Designing a minibinder against a Rhodococcus acyl-CoA thioesterase domain-containing protein

Let us begin with a tryptophan. It sits on an accessible strand of our target, an acyl-CoA thioesterase domain-containing protein from Rhodococcus, and a 94-residue minibinder lays a strand and a loop against it.

Here is the target: MATPPEFDVWIRLLTDLDFTAQERAAVLLDALPPGLFATLTMPVAIPTIEFTAHFTPEHLTADPRTLSPWYRLRHGTAWATDTLCVDESELFDSTGRLAARARQLRRILS

And here is the starting binder: HRPVDFTIEMPPANEDPEDPSVPKTQLRVRIEEIDGEPYVVIRRKDPDGNVSEVFRAKVEAILNGDRPEIEELNRATGFSGSMIAYLIRRFYLQ

The predicted pose of the binder on its target:
């Protein structure tokens, strides 16, 4: 059975840096390897060409100190060709509400 | 300017993330001085506690978007070069 090209994890940022809520969410959305890595048996460079994130209103203005540090991140490859792929990510807060979404266009290097 | 030093923690999805006894994978991103020059260094701590360095590159190479360093960053971690460059400008170069 093939492994789906996706990750589903709990994730949090441990830091004393003064990240905004948007910065925290963006870093977490970018932290996982490409979804395709779940299906690969060897490392391949899949650098990001474009990264776009959209945040719910709460994360546009929230003080991150008022939020639980834990998120649930669903991250995977939506489609791929020999040379390109698109990863899509959903970041949910500790209560299960959507905090942010991201889409990444990546180049597959061989 | 402010040092960059942060850790991302990823417990298994099927465990209670608040349970301190659950082993967790961590990625730590730091700017360190090596031979008088600033480097981005990324270390991974696996659930059994072993720590390994998975990436290092000069800060200047990341800011310039030099392809060999960006390709190695993506091979070793999930981070985009633009994300790391943003954090350098936001914190280290301030």
């Amino acid at each position: 059975m093939a492994t789906p090209p996706e990750f589903d994890v709990w994730i949090r940022l441990l830091t004393d840096l003064d990240f905004t809520a948007q910065e925290r969410a963006a870093v977490l959305l970018d932290a996982l390897p490409p979804g395709l890595f779940a299906t690969l048996t060897m490392p391949v460079a899949i650098p990001t060409i474009e990264f776009t994130a959209h945040f719910t209103p709460e994360h546009l203005t929230a003080d991150p100190r008022t939020l639980s540090p834990w998120y649930r991140l669903r991250h995977g490859t939506a489609w791929a060709t020999d040379t390109l792929c698109v990863d899509e990510s959903e970041l949910f807060d500790s209560t299960g509400r959507l905090a942010a979404r991201a889409r990444q266009l990546r180049r597959i290097l061989s | 300017h402010r040092p960059v030093d942060f850790t991302i923690e990823m417990p298994p999805a099927n465990e209670d993330p608040e349970d301190p006894s659950v082993p967790k994978t961590q990625l730590r991103v730091r700017i360190e001085e090596i031979d008088g020059e600033p480097y981005v260094v990324i270390r991974r701590k696996d659930p059994d506690g072993n720590v390994s360095e998975v990436f290092r590159a000069k800060v200047e190479a990341i800011l310039n978007g030099d392809r060999p360093e960006i390709e190695e960053l993506n091979r070793a971690t999930g981070f985009s070069g633009s994300m790391i460059a943003y954090l350098i400008r936001r914190f280290y170069l301030q």

That tryptophan is the target's Trp10. The binder's first strand pairs with the target's backbone at Arg12 and Leu14, while its third helix covers the target's Phe19, Glu23 and Val27. All structures and binding outcomes here are computed estimates, and none has been measured. Each step mutates the binder, starting from the best design so far.

Step 1. We mutate Glu9 to His, Ala13 to Ile, Glu18 to Val and Ser80 to Asp. The predicted outcome is a greatly destabilized complex, so we keep the starting design. Glu9 had a salt bridge to the target's Arg12, and the other three had hydrogen bonds to its Trp10, Trp70 and Asp30, respectively. The variant cannot be placed reliably, so we cannot say which change matters.

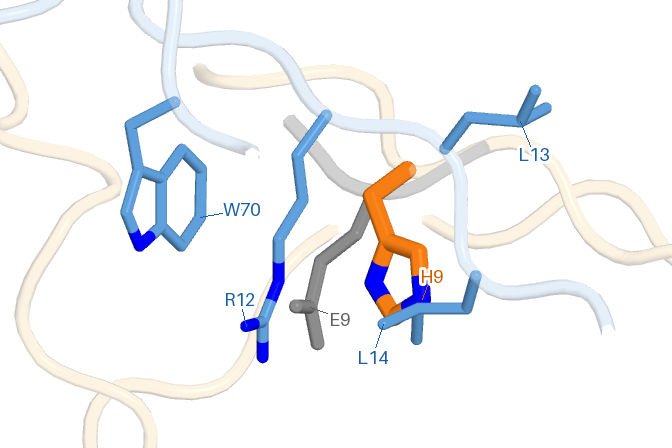
Glu9 to His, overlaid on the earlier pose near target Arg12, Leu14 and Trp70, with the old side chain gray, the new one orange and target residues blue. Dashes in these pictures mark polar contacts in a single prediction; only those that persist from model to model count as bonds in the text.

Step 2. In the Ser80 to Arg variant, the predicted interaction is strengthened, and this becomes the best design so far. This loop position keeps its backbone hydrogen bond to the target's Asp30, trades a side-chain hydrogen bond for a salt bridge there, and reaches the target's Phe51. Contacts along the binder's first strand shift too, so the gain need not come from charge.

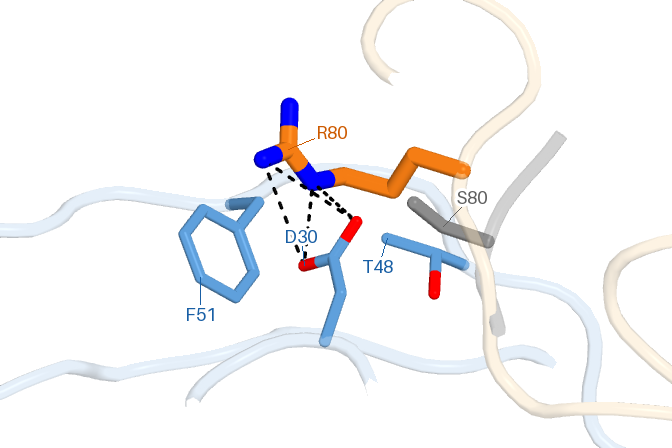
Ser80 to Arg beside target Asp30, Thr48 and Phe51.

Step 3. Carrying Met10 to Gln, the binder is predicted to bind far worse, and we keep methionine. From the first strand, Met10 rests against the target's Val9, Leu36 and Phe37; with glutamine, no dependable pose emerges. The two are similar in size, so the likely problem is a polar amide in a greasy patch.

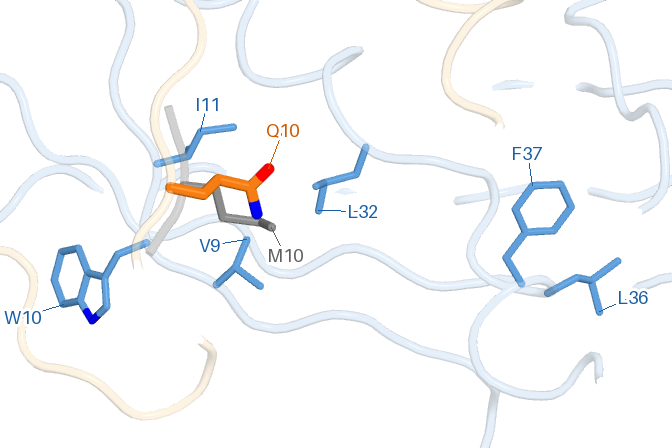
Met10 to Gln among target Val9, Ile11, Leu36 and Phe37.

Step 4. It seems that Asp5 to Ser, Ile8 to Asp, Arg75 to Tyr and Leu87 to Tyr are together very unfavorable to predicted binding, so we drop them. The binder adopts a different pose, and position 5 loses its backbone bond to the target's Thr15. Ile8 had nestled among the target's Ile11, Val27, Leu28 and Ala31, whereas aspartate only grazes its Arg12 and Trp70. The cost of burying a charge is a plausible cause, though untested alone.

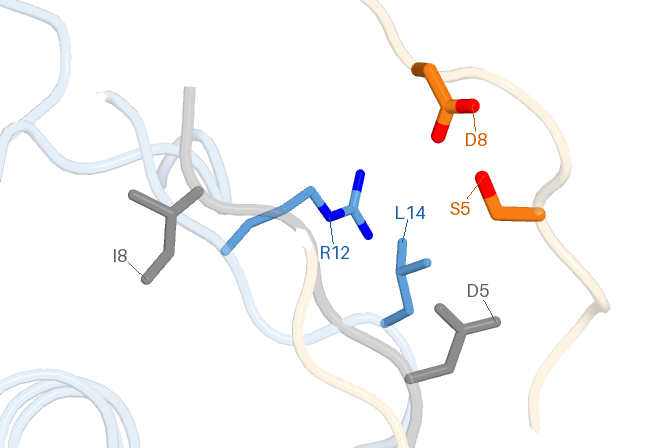
Ile8 to Asp and Asp5 to Ser near target Arg12 and Leu14, with the old binder overlaid on the new pose.

Step 5. Next come Glu9 to Val, Glu15 to Phe, Glu18 to Lys and Ala76 to Ser. The modelled complex is severely destabilized, and we discard the set. No trustworthy pose remains to inspect. As in step 1, we have removed the glutamates that bond to the target's Arg12 and Trp70, which is suggestive but isolates neither.

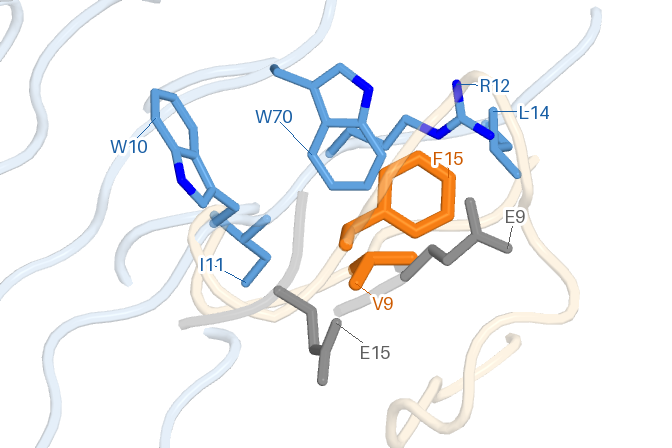
Glu9 to Val and Glu15 to Phe, overlaid on the earlier pose near target Trp10, Arg12 and Trp70.

Step 6. With Phe91 to His, the predicted interaction is greatly weakened, so phenylalanine stays. Both rings, late in the third helix, touch the target's Leu17, Asp18 and Phe19, so these contacts alone do not explain the drop. Perhaps the smaller, more polar histidine covers the two hydrophobic side chains less well.

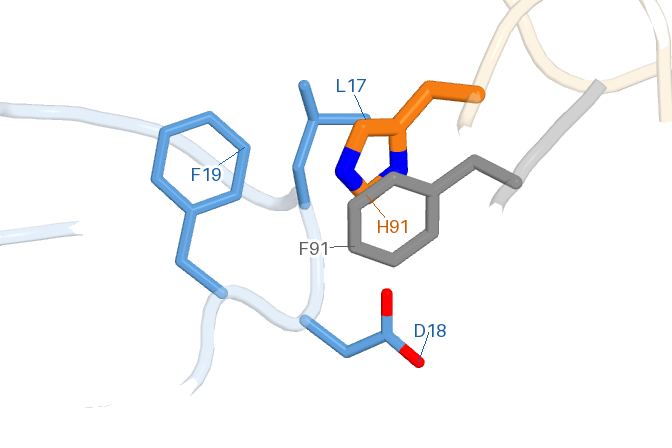
Phe91 to His against target Leu17, Asp18 and Phe19.

Step 7. Carrying Pro17 to Met, Arg80 to Met, Leu87 to Phe and Phe91 to Trp, the binder is expected to bind far worse, and we leave these behind. Pro17 had leaned on the target's Trp10 and Trp70, and Leu87 and Phe91 both met its Phe19. Enlarging two helix neighbors may crowd that patch, but without a credible pose this is a guess.

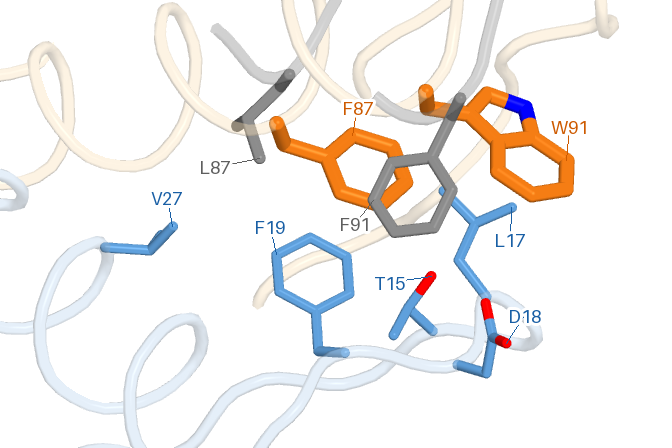
Phe91 to Trp and Leu87 to Phe, overlaid on the earlier pose near target Leu17, Phe19 and Val27.

Step 8. It seems that Asp5 to Glu, Pro11 to Val, Phe79 to Met and Arg80 to Asp together favor predicted binding, and we carry all four forward. Valine has the backbone NH that proline lacks, and it pairs with the target's Trp10, while the binder's Ala13 now pairs with the target's Asp8. Glu5 keeps the bond to the target's Thr15. Met79 only brushes the target's Asp30, and Asp80 puts a like charge beside it. The longer strand pairing may outweigh those apparent costs.

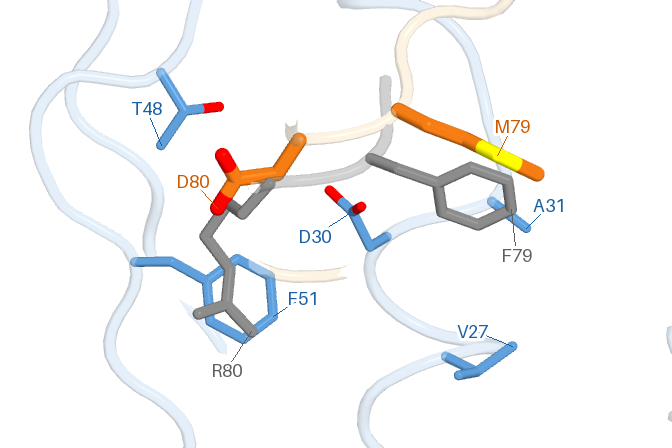
Arg80 to Asp and Phe79 to Met near target Asp30, Ala31 and Thr48.

Step 9. Now we mutate Asp80 to Thr. The predicted outcome is an essentially unchanged complex, and we stay with aspartate. Threonine removes the like charge and hydrogen-bonds to the target's Asp30 and Thr48. That looks tidier, yet brings no clear gain, suggesting that charge here is not decisive.

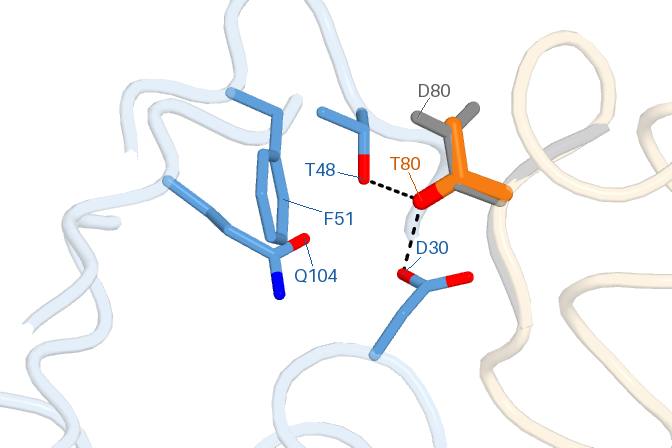
Asp80 to Thr near target Asp30 and Thr48.

Step 10. In the variant with Met10 to Phe, Ile31 to Val, Gly81 to Gln and Ser82 to Pro, the predicted interaction is strengthened, giving a new best design so far. Met10 had been left touching only the target's Ile11; phenylalanine reaches its Val9 and Leu32 as well. The other three have no consistent target contact, but the binder's Asp80, next to two of them, now hydrogen-bonds to the target's Thr48. Better hydrophobic filling and a reshaped loop could both contribute.

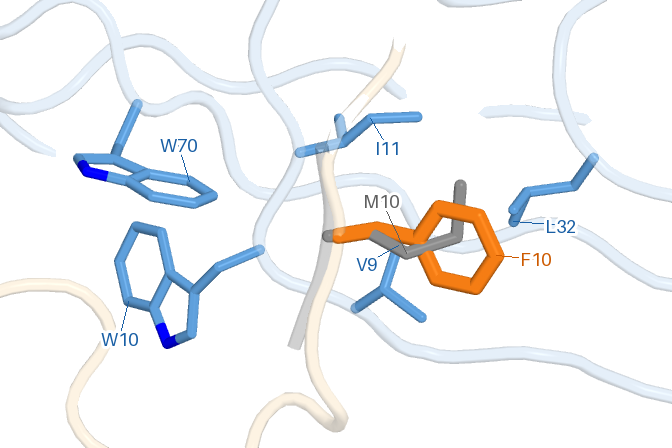
Met10 to Phe against target Val9, Ile11 and Leu32.

Step 11. Carrying Glu5 to Asp, Phe6 to Leu, Ile8 to Val and Phe91 to Met, the binder is predicted to bind worse, so we pass. Asp5 and Val8 keep their predecessors' partners, and Leu6 swaps the target's Thr15 for Leu17. Met91 retains the target's Leu17 but loses Asp18 and Phe19. Trimming several hydrophobic side chains probably loosens the fit.

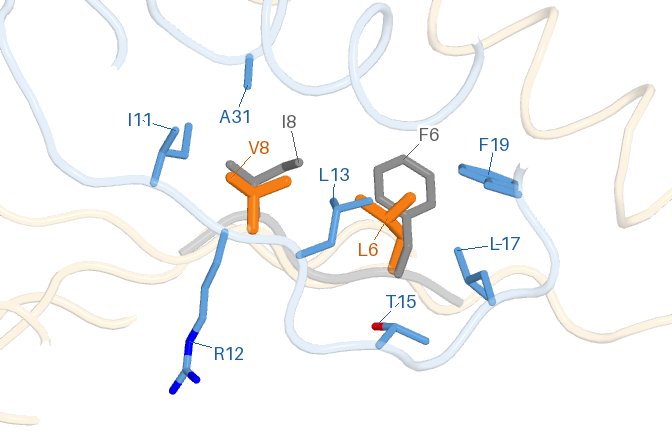
Phe6 to Leu and Ile8 to Val near target Ile11, Leu13, Phe19 and Ala31.

Step 12. Val11 to Pro appears very unfavorable to predicted binding, and valine stays. Proline still makes a backbone bond with the target's Trp10, but it can only accept one, and the binder's Ala13 loses its pairing with the target's Asp8. This isolated reversal supports the idea that valine helped in step 8 by extending the strand pairing.

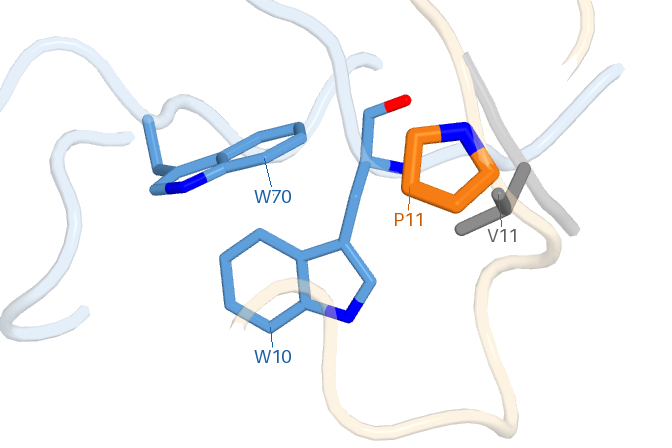
Val11 to Pro beside target Trp10 and Trp70.

Step 13. We try Pro12 to Val, Ala13 to Met, Arg75 to Val and Phe91 to Asn. The computed complex is greatly destabilized, and none is kept. Position 12 remains peripheral. Met13 keeps its backbone bonds but loses the target's Val9, Val75 loses its Pro43, and Asn91 touches only its Leu17. A small polar residue at 91 is a reasonable suspect, given step 6.

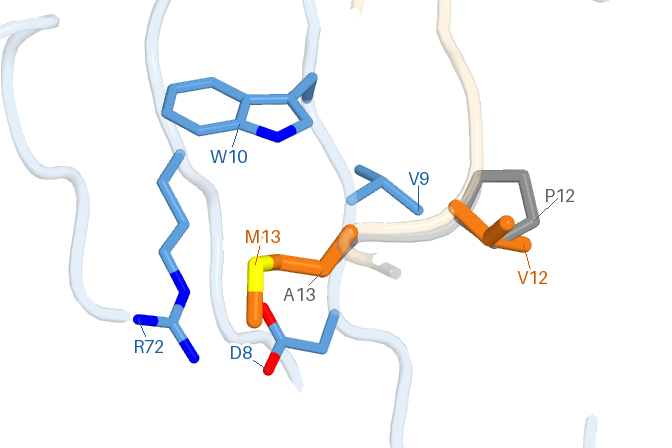
Ala13 to Met and Pro12 to Val near target Asp8, Val9, Trp10 and Arg72.

Step 14. With Phe10 to Tyr, Glu18 to Lys, Arg75 to Glu and Arg90 to Tyr, the predicted interaction is weakened, and we set them aside. Tyr10 keeps the same neighbors, but Lys18 drops a hydrogen bond to the target's Ser68, and Glu75 loses its Pro43. Tyr90 gives up arginine's salt bridge to the target's Glu23 and its bond to the Asp18 backbone. These lost polar links may explain the decline.

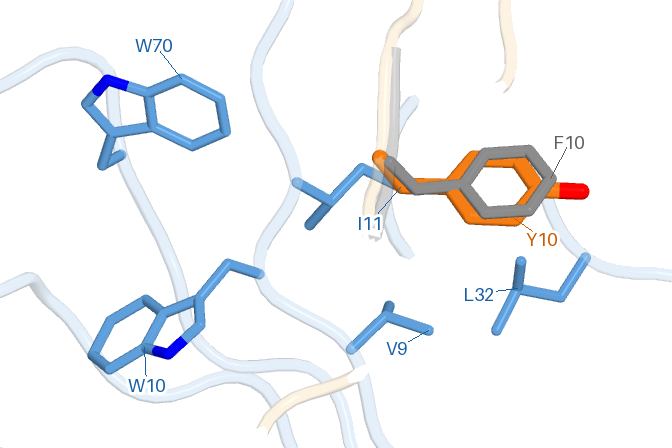
Phe10 to Tyr beside target Val9, Ile11 and Leu32.

Step 15. Carrying Phe10 to Trp, Ala13 to Pro, Asn74 to Asp and Arg90 to Ser, the binder is expected to bind worse, so we move on without them. Trp10 reaches no new partners, while Asp74, in the second helix, gains a salt bridge to the target's Arg106. However, Pro13 cannot donate a backbone bond to the target's Asp8, and Ser90 falls short of its Glu23. The losses apparently outweigh the gain.

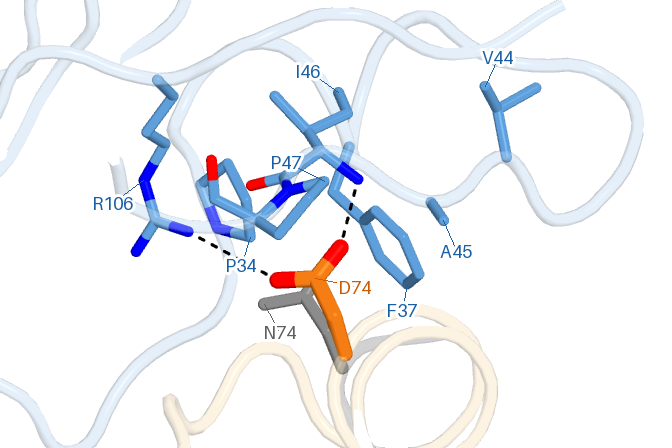
Asn74 to Asp near target Ala45, Ile46, Pro47 and Arg106.

Step 16. It seems that Pro12 to Ile, Gly78 to Val, Leu87 to Met and Phe91 to Met are jointly very unfavorable to predicted binding, and we reject them. Ile12 stays peripheral, Met87 keeps leucine's partners, and Val78 adds contact with the target's Pro33 and Phe37. But Met91 again loses the target's Asp18 and Phe19, and valine may strain a loop that had glycine's flexibility.

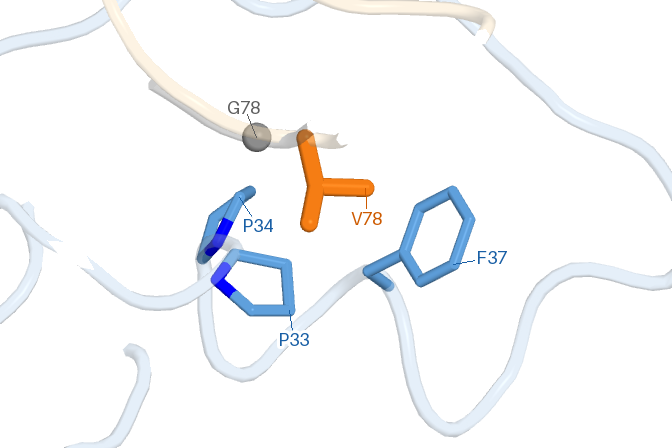
Gly78 to Val near target Pro33, Pro34 and Phe37.

Step 17. We mutate Thr7 to Tyr. The predicted outcome is a complex about as stable as before, and threonine stays. Tyrosine loses side-chain contact with the target's Leu14 but preserves the backbone pairing, which is probably this position's main job.

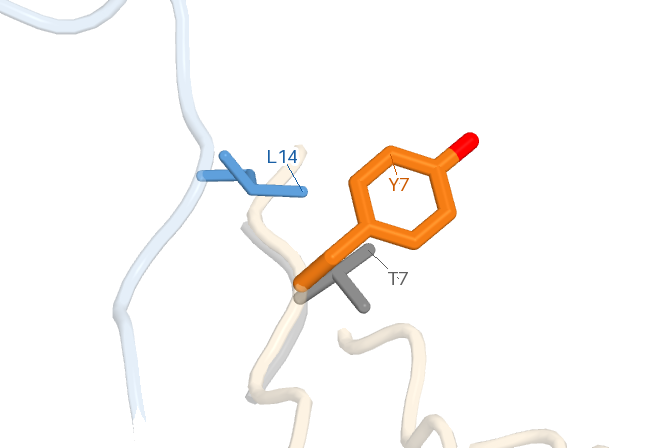
Thr7 to Tyr beside target Leu14.

Step 18. In the variant with Phe10 to Tyr, Asp80 to Pro, Met83 to Val and Phe91 to His, the predicted interaction is weakened, so we do not adopt it. Tyr10 again keeps its neighbors. Pro80 loses hydrogen bonds to the target's Thr48 and a salt bridge to its Arg106, Val83 trades its Ala26 and Val27 for Asp30, and His91 touches only its Leu17. Any of these losses could contribute.

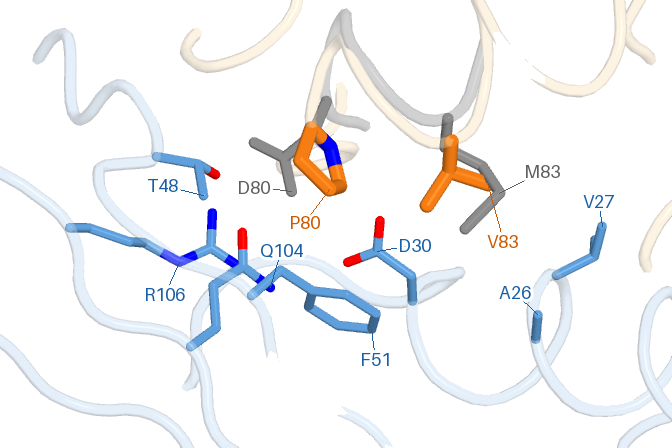
Asp80 to Pro and Met83 to Val near target Ala26, Val27, Asp30, Thr48 and Arg106.

The best design overall comes from step 10. It has a confidently modelled interface and is predicted to bind far better than the start: HRPVEFTIEFVPANEDPEDPSVPKTQLRVRVEEIDGEPYVVIRRKDPDGNVSEVFRAKVEAILNGDRPEIEELNRATGMDQPMIAYLIRRFYLQ

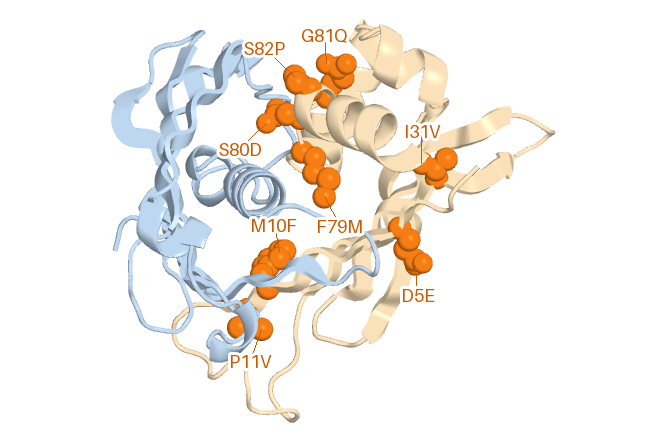
The final complex, with the target pale blue, the binder pale orange and side chains that differ from the start as orange spheres.

So what does this target want? The predictions favor a binder strand that pairs with the target's backbone from Asp8 to Leu14, with valine rather than proline at binder position 11 and a free backbone NH at 13. They favor hydrophobic side chains along that strand: Phe6 over the target's Leu13 and Phe19, Ile8 over its Ile11 and Ala31, and Phe10 over its Val9, Ile11 and Leu32. On the binder's third helix, Met83 and Leu87 cover the target's Val27, and Phe91 covers its Leu17 and Phe19.

Around that core, the favored designs keep salt bridges from the binder's Glu9 to the target's Arg12 and from its Arg90 to the target's Glu23, though neither is tested alone. Binder positions 7 and 80 allow some variety. The clearest things to avoid, according to these predictions, are glutamine at 10, histidine at 91 and proline at 11, that is, polar groups on the hydrophobic patches and breaks in the strand pairing.